The starting design is a 77-residue minibinder that sits against adenylyl-sulfate kinase from Bacillota, touching it with helices 2, 3 and 4.

Target: MENFTVWFTGLSGAGKSTLALKLERYLMEKDCNVQLLDGDIVREEIGSVFGYERTERIKMAKVLRLLAKLLNKKGITVIVAAIAPYEEIRQANRERLENYIEIFVECSIKNCIERDVKKLYQKAFRGEVENMIGVDDIYETPQNYDVKVNTSLESIEESFNKIKEYIEKILQRKGTT

Starting design: MSKKDEELLKLVEKRIKEVGFKDDYSLPRLRQFIKNAHALRELMSKEEMKEIAKENKKKGGKYELFGIVMDVYLEEN

Backbone model:
């Protein structure tokens, strides 16, 4: 079975990590060798190496892409949960990762603000947190995704079922050919 | 973007010139700020929004820009 990288893109609070964890569990049940790379966890583990300005987010995306590429070479399917707000990042992913699957997790800014458990959006609107995507920096809406789900309009289970159906088709094609 | 939001965008650009805002801006950023103003209006009072606008304008740059957008939004809504 060829390895692939599934990258969840979307605003903070959109449900990327929840969906990524569900996919990880599903792939493990299918006996796939899988590694989840959560952008927030990776940032915490490497310390304050990269900031949140555009150039810094591009650098962070390069690190995640390199990790995914190296893991793929070792027979590991990779799931990335990271905002990836710029088309430049997503385009580089498509060019440099061999079996790249882009999942757009759409969620309205209103719903993301309402879910704001740690008041991160509220702090950002007051200027207490800088470079928040969707607040003071833009999220460039994906146009070339493989799957789109909308967690403002769907339950997490409904959104995950759409993702699972797409991934099952890929696994079945590779398994039969 | 609604027709009403495109009209609001034009009013924001006019206000930017009137107040002498010095920094660069992009239309996508202004459109995002308009979406943010709509979201905040549904979640908090006008008074709270005015305070956020005031604090942002003190910071300059993109924060001042957001404050300008909020001012125009509140005048029109």
């Amino acid at each position: 079975m060829e390895n692939f990288t599934v990258w969840f893109t979307g605003l903070s609070g959109a449900g990327k990590s929840t969906l990524a964890l569900k996919l990880e569990r599903y792939l493990m049940e299918k006996d796939c060798n899988v590694q989840l790379l959560d952008g927030d966890i990776v940032r915490e583990e490497i310390g304050s190496v990269f900031g949140y300005e555009r150039t810094e987010r591009i650098k962070m995306a390069k690190v995640l892409r390199l990790l995914a590429k190296l893991l793929n070479k070792k027979g590991i399917t990779v799931i990335v949960a990271a905002i990836a707000p710029y088309e430049e990042i997503r385009q580089a992913n498509r060019e440099r990762l061999e079996n790249y699957i882009e999942i757009f997790v759409e969620c309205s800014i209103k719903n993301c603000i309402e879910r704001d458990v740690k008041k991160l959006y509220q702090k950002a609107f007051r200027g207490e947190v800088e470079n928040m995507i969707g607040v003071d920096d833009i999220y460039e809406t994906p146009q070339n995704y493989d799957v789109k789900v909308n967690t403002s309009l769907e339950s997490i289970e409904e959104s995950f079922n759409k993702i699972k159906e797409y991934i099952e088709k890929i696994l079945q094609r590779k398994g039969t050919t | 973007m609604s027709k009403k939001d495109e009209e609001l965008l034009k009013l924001v650009e006019k206000r930017i010139k009137e107040v002498g805002f010095k920094d660069d801006y992009s239309l996508p950023r202004l459109r995002q700020f308009i979406k943010n103003a709509h979201a905040l209006r549904e979640l908090m009072s006008k008074e709270e929004m005015k305070e956020i606008a005031k604090e942002n304008k003190k910071k300059g740059g993109k924060y001042e820009l957001f404050g300008i957008v909020m001012d125009v939004y509140l005048e029109e809504n």

The site comprises helical target residues, including K110, I113, E114, F125 and R126, and a loop from G127 to I138. Binder helix 2 spans both parts, helix 3 lies by target F125 to G127, and helix 4 reaches the loop's acidic side chains. Every structure here, and every gain or loss in binding, is computed rather than measured.

The first mutant is N36Q/Y63F. N36, in helix 2, rests on target F125 and hydrogen-bonds to the backbone of target G134 and V135. Y63, in helix 4, touches target E130 and hydrogen-bonds to target D136. The pair, when placed in the starting design, shifts predicted binding very unfavorably. No reliable pose emerges. The longer glutamine may overshoot the backbone groups, but this mutant cannot separate the two replacements.

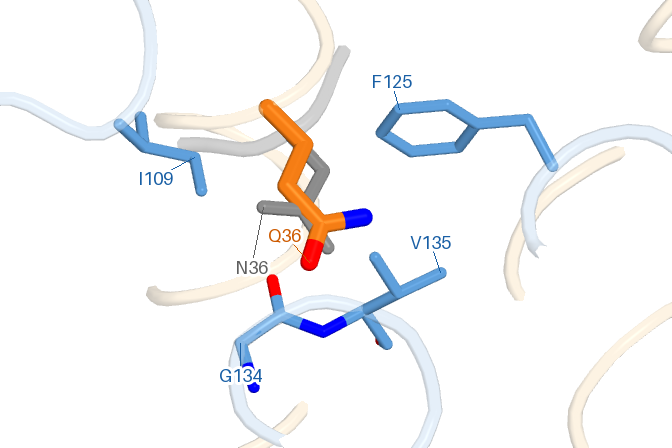
N36Q beside target F125, G134 and V135, with the old side chain gray, the new one orange and target residues blue. Throughout, dashed lines are the polar contacts of just the one model drawn; only those that persist from model to model count as bonds in the text.

R29L/Q32L changes helix 2, where R29 forms a salt bridge with target D137 and leans on I138, and Q32 hydrogen-bonds to the target G134 backbone. Given these replacements, the binder is predicted to bind better. L29 only grazes target D136 and I138, L32 lies against G134 and I138, and binder K62 gains a hydrogen bond to the D136 backbone. Nonpolar cover of this loop seems to be worth more than the polar links it displaces. This mutant becomes the running best.

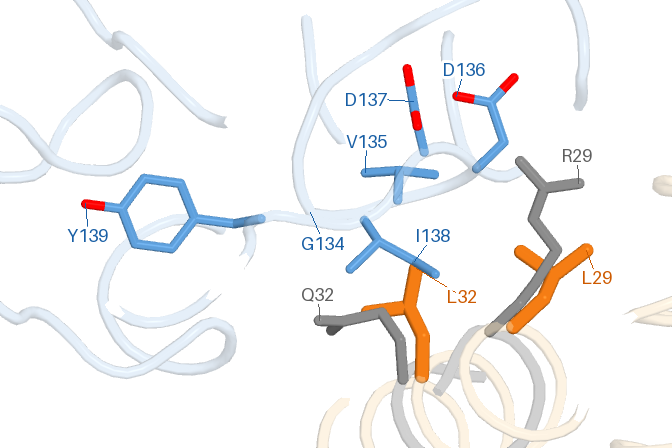
R29L and Q32L along the target stretch from G134 to Y139.

L32I alters the leucine that now contacts target G134 and I138. In the model, this mutant looks like a step backward. I32 touches target V135 and I138. Binder K62 trades its backbone hydrogen bond to target D136 for a salt bridge with E130, while Y63 loses its hold on both of those residues. Branching close to the backbone probably changes how helix 2 seats on the loop. Leucine stays.

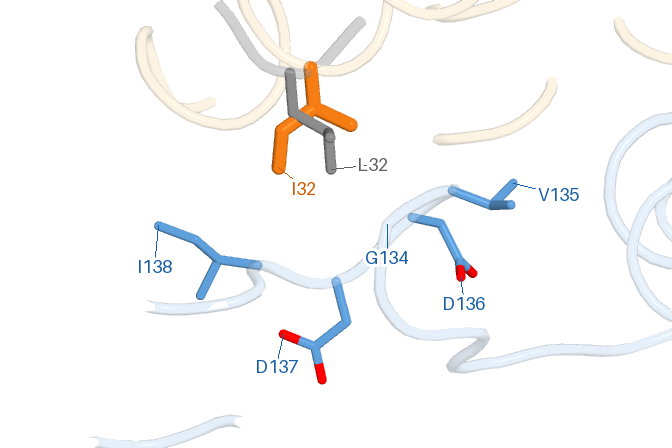
L32I near target G134, V135 and I138.

L29W/N36V replaces a leucine that brushes target D136 and I138, along with the asparagine bonded to the loop backbone. Under this pair, predicted affinity drops steeply, and the complex cannot be modelled with confidence. Valine has no side-chain hydrogen bonds to offer, and tryptophan may be too bulky, so either could be responsible.

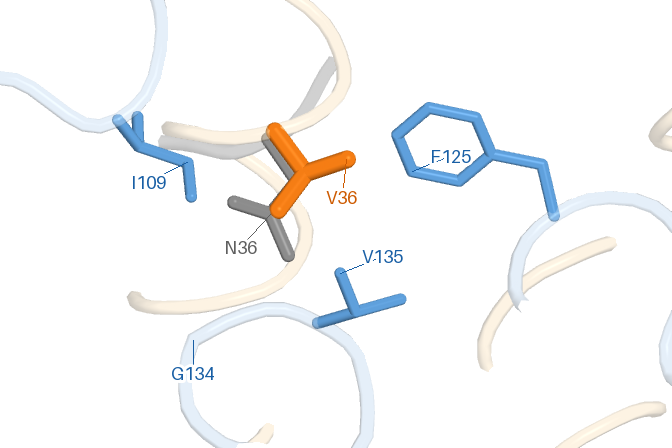
N36V among target I109, F125, G134 and V135.

Next, L40M/E42R is examined. In helix 2, L40 sits on target F125 and E42 forms a salt bridge with target K110. Computed binding is diminished by the pair. M40 still touches F125, but R42 puts a positive charge beside K110. Binder E48 picks up a salt bridge with target R126, while binder A39 leaves K110 and N56 loses its hydrogen bond to the F125 backbone. Charge repulsion is the likeliest cause, although methionine may contribute.

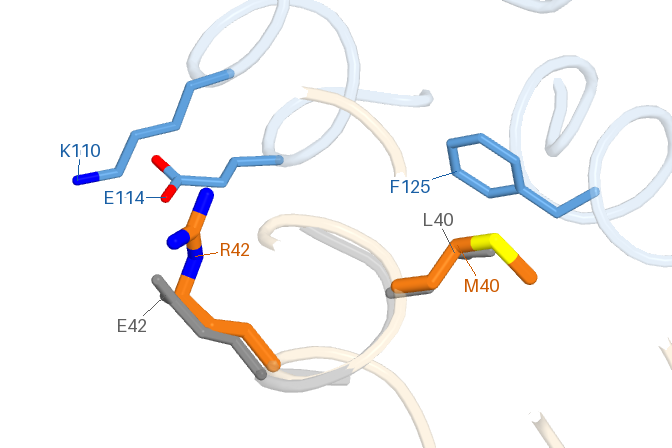
E42R and L40M with target K110, E114 and F125, the old binder overlaid on the new pose.

L32A/N36L concerns the leucine on target G134 and I138 and the asparagine on target F125, G134 and V135. Placed in the running best, it shifts predicted binding sharply for the worse, leaving no trustworthy pose. Alanine presumably covers less of the loop, and leucine, though close to asparagine in size, cannot reproduce its hydrogen bonds.

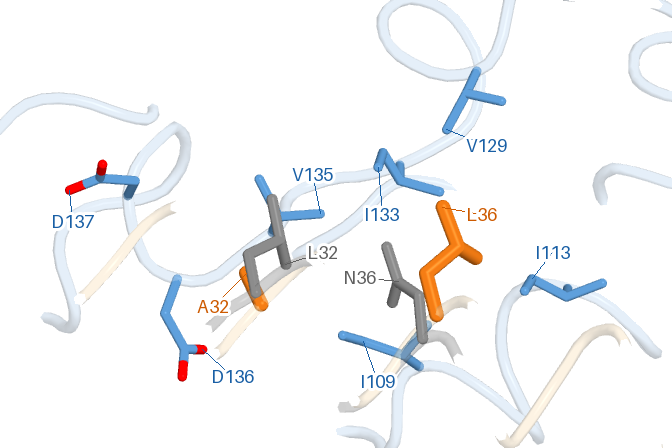
N36L and L32A near target I109, I113, V135 and D136.

P28I replaces a helix 2 proline that hardly reaches target I138. If the binder is given P28I, it is expected to bind far worse. No dependable pose is found, and so faint a contact does not explain the loss. Proline may instead help shape this end of the helix.

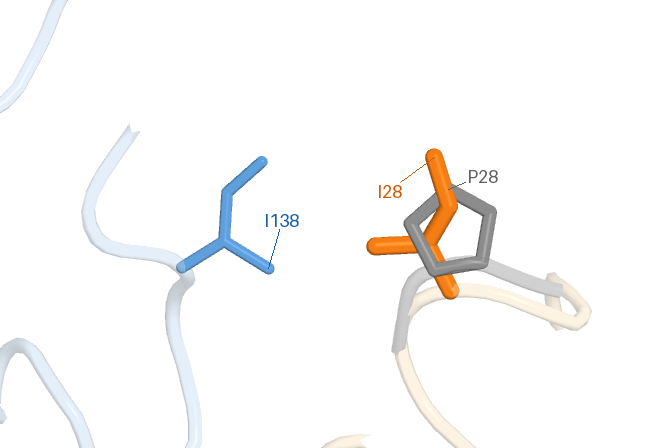
P28I next to target I138.

Y63F is now made alone. In the running best, Y63 lies against target G127, E130 and D136 and hydrogen-bonds to D136. This mutant looks like an improvement in the prediction. F63 keeps the contacts with G127 and E130 and gives up D136, while binder L29 and L32 settle onto D136, with L32 also reaching target V135. Removing the hydroxyl may let the loop fit more closely against helix 2. The result also points to N36Q as the trouble in the first mutant, though the background differs. Y63F joins the running best.

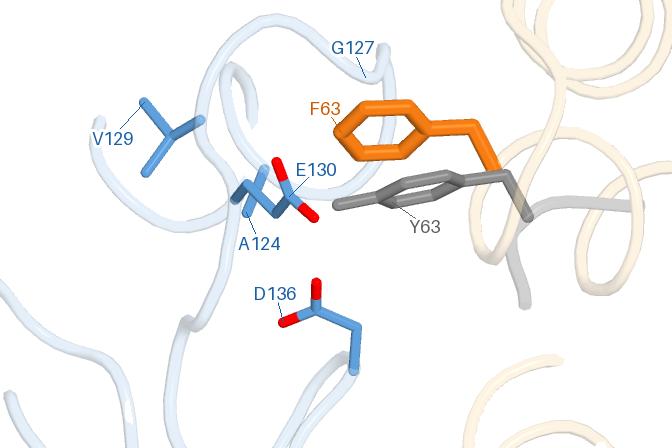
Y63F with target G127, V129, E130 and D136.

I52D/E55K changes helix 3, where I52 rests against target R126 and E55 forms a salt bridge with it. Under these replacements, computed affinity falls a long way, and the binder has no convincing placement. Aspartate removes a nonpolar surface and lysine sets like charge near the arginine. Either may hurt, and the new acid at 52 does not appear to stand in for E55.

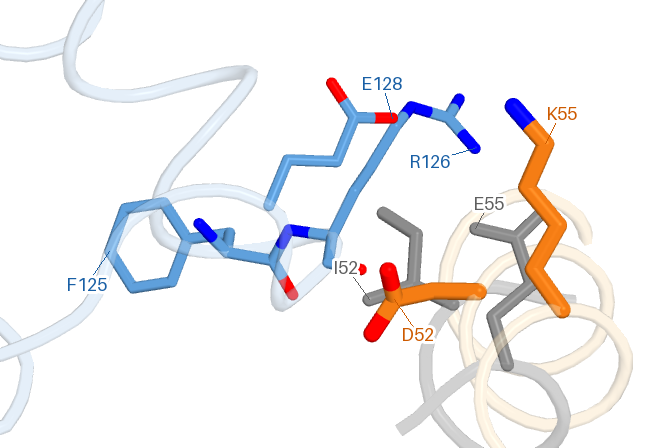
I52D and E55K near target F125, R126 and E128, overlaid on the earlier design's pose.

L32I/K62L is examined next. L32 now lines the target from G134 to I138. K62, in helix 4, forms a salt bridge with target D136 and hydrogen-bonds to its backbone and to target N131. Predicted binding is greatly diminished, and the pose is uncertain. L32I alone cost less in an earlier background, which suggests that losing lysine's charge and hydrogen bonds adds to the damage.

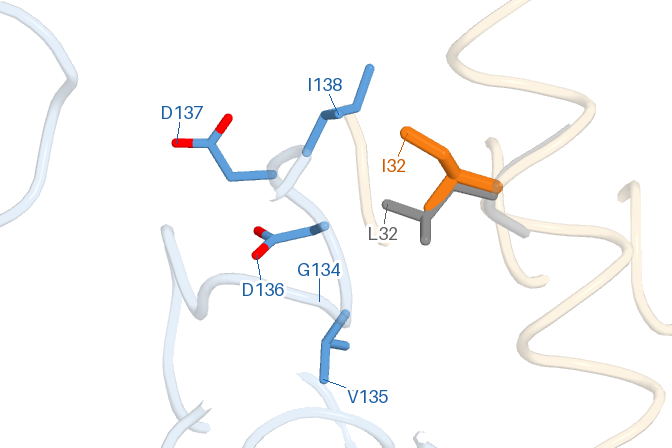
L32I against target G134 to I138, overlaid on the earlier design's pose.

L32Q returns that same loop-lining leucine to its starting identity. When placed in the running best, it shifts modelled binding unfavorably. Q32 recovers the hydrogen bond to the target G134 backbone but no longer covers V135 through I138. This isolates position 32, where broad packing appears to outweigh the hydrogen bond, and leucine is kept.

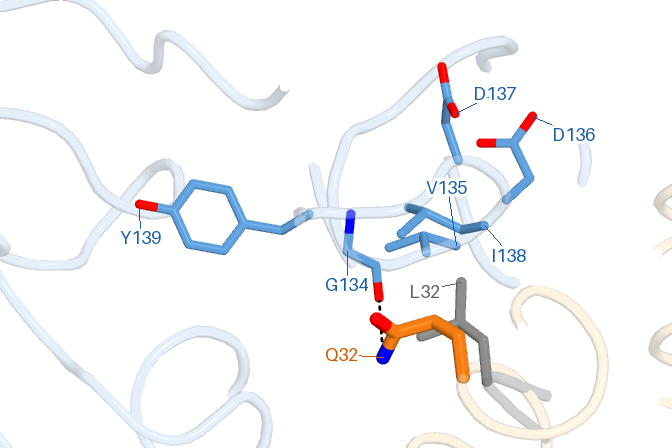
L32Q beside target G134 to Y139.

N36D/K59H alters the asparagine bonded to the target G134 and V135 backbone, plus a helix 3 lysine that touches target G127. With both, the binder is predicted to bind much worse, and no pose is well supported. Aspartate keeps asparagine's shape but lacks its hydrogen-bond donor and brings negative charge toward an acidic loop. That is a plausible cause, though K59H is not tested separately.

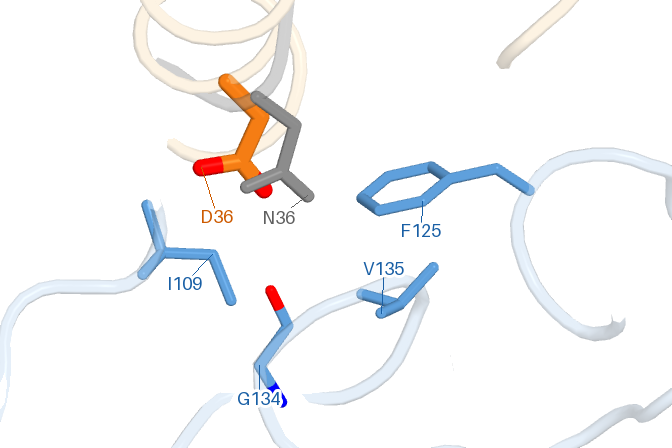
N36D with target I109, F125, G134 and V135, overlaid on the earlier design's pose.

I52D/K62N replaces the isoleucine against target R126 and the lysine that holds target N131 and D136. By the calculation, this mutant looks like a long step backward, with no credible pose. Asparagine is neutral and probably too short to take over lysine's links. I52D also appeared in an earlier heavy loss, so the blame cannot be assigned.

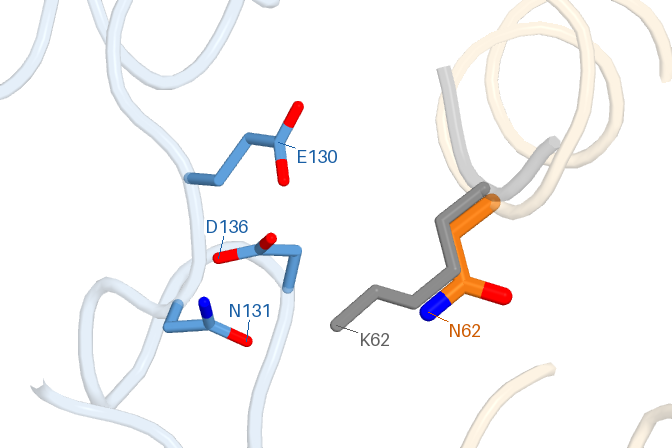
K62N facing target E130, N131 and D136.

L29V/A39S changes helix 2 at L29, which touches target D136, and A39, which touches target K110. Under this pair, expected affinity moves far downward and the model settles on no reliable arrangement. Valine has less reach, serine adds polarity at a close contact, and both favor helices less than the residues they replace. Any of these could matter.

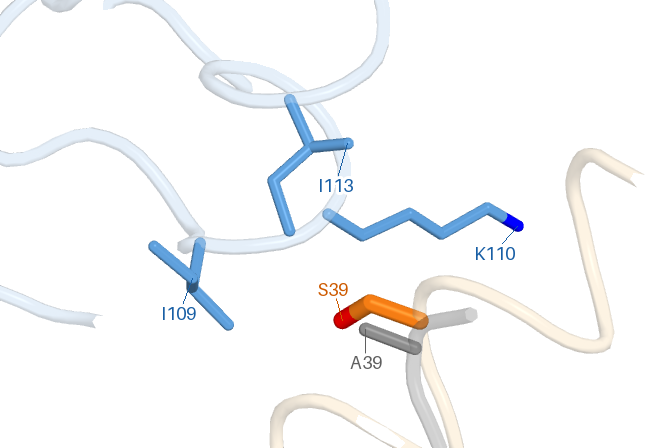
A39S near target I109, K110 and I113.

Here F33Y/G67A is examined. F33, in helix 2, lies against target D136, and G67, in helix 4, has no lasting contact with the target. Predicted binding is enhanced by the pair. Y33 still touches D136 and A67 stays off the target, so the contacts do not explain the gain. Alanine may steady helix 4, but neither replacement is tested alone. Both are carried forward.

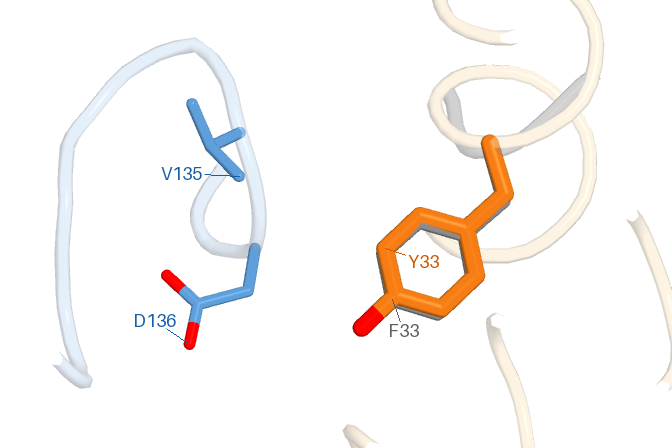
F33Y beside target V135 and D136.

The overall best design is R29L/Q32L/F33Y/Y63F/G67A. It has a confidently modelled interface and is predicted to bind far better than the start.

Final design: MSKKDEELLKLVEKRIKEVGFKDDYSLPLLRLYIKNAHALRELMSKEEMKEIAKENKKKGGKFELFAIVMDVYLEEN

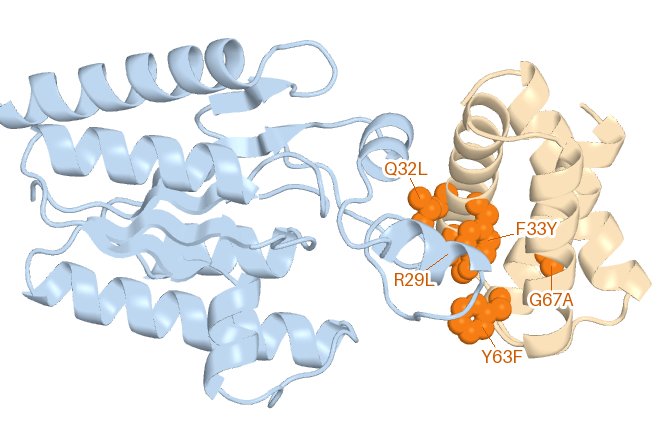
The final complex, with the target pale blue, the binder pale orange and side chains that differ from the start as orange spheres.

For this target, the predictions favor nonpolar packing along the loop, held by well-placed polar side chains. The clearest preferences on the binder are leucine at 32, over isoleucine or glutamine, to line target G134 to I138, and phenylalanine over tyrosine at 63, against target G127, V129 and E130. Binder L29 and Y33 cover target D136, L40 and F66 cover F125, and A39 and L43 meet the helix bearing K110, though their individual value is not established.

Among polar positions, the predictions favor binder N36 for the loop backbone, K62 for target N131 and D136, E42 for target K110 and E55 for target R126. This evidence comes from paired replacements, but every mutant that changes N36 or K62 fares far worse in the model. The predictions argue against positive charge facing K110 or R126, aspartate at binder position 52, and isoleucine in place of binder P28, despite how little that proline touches the target.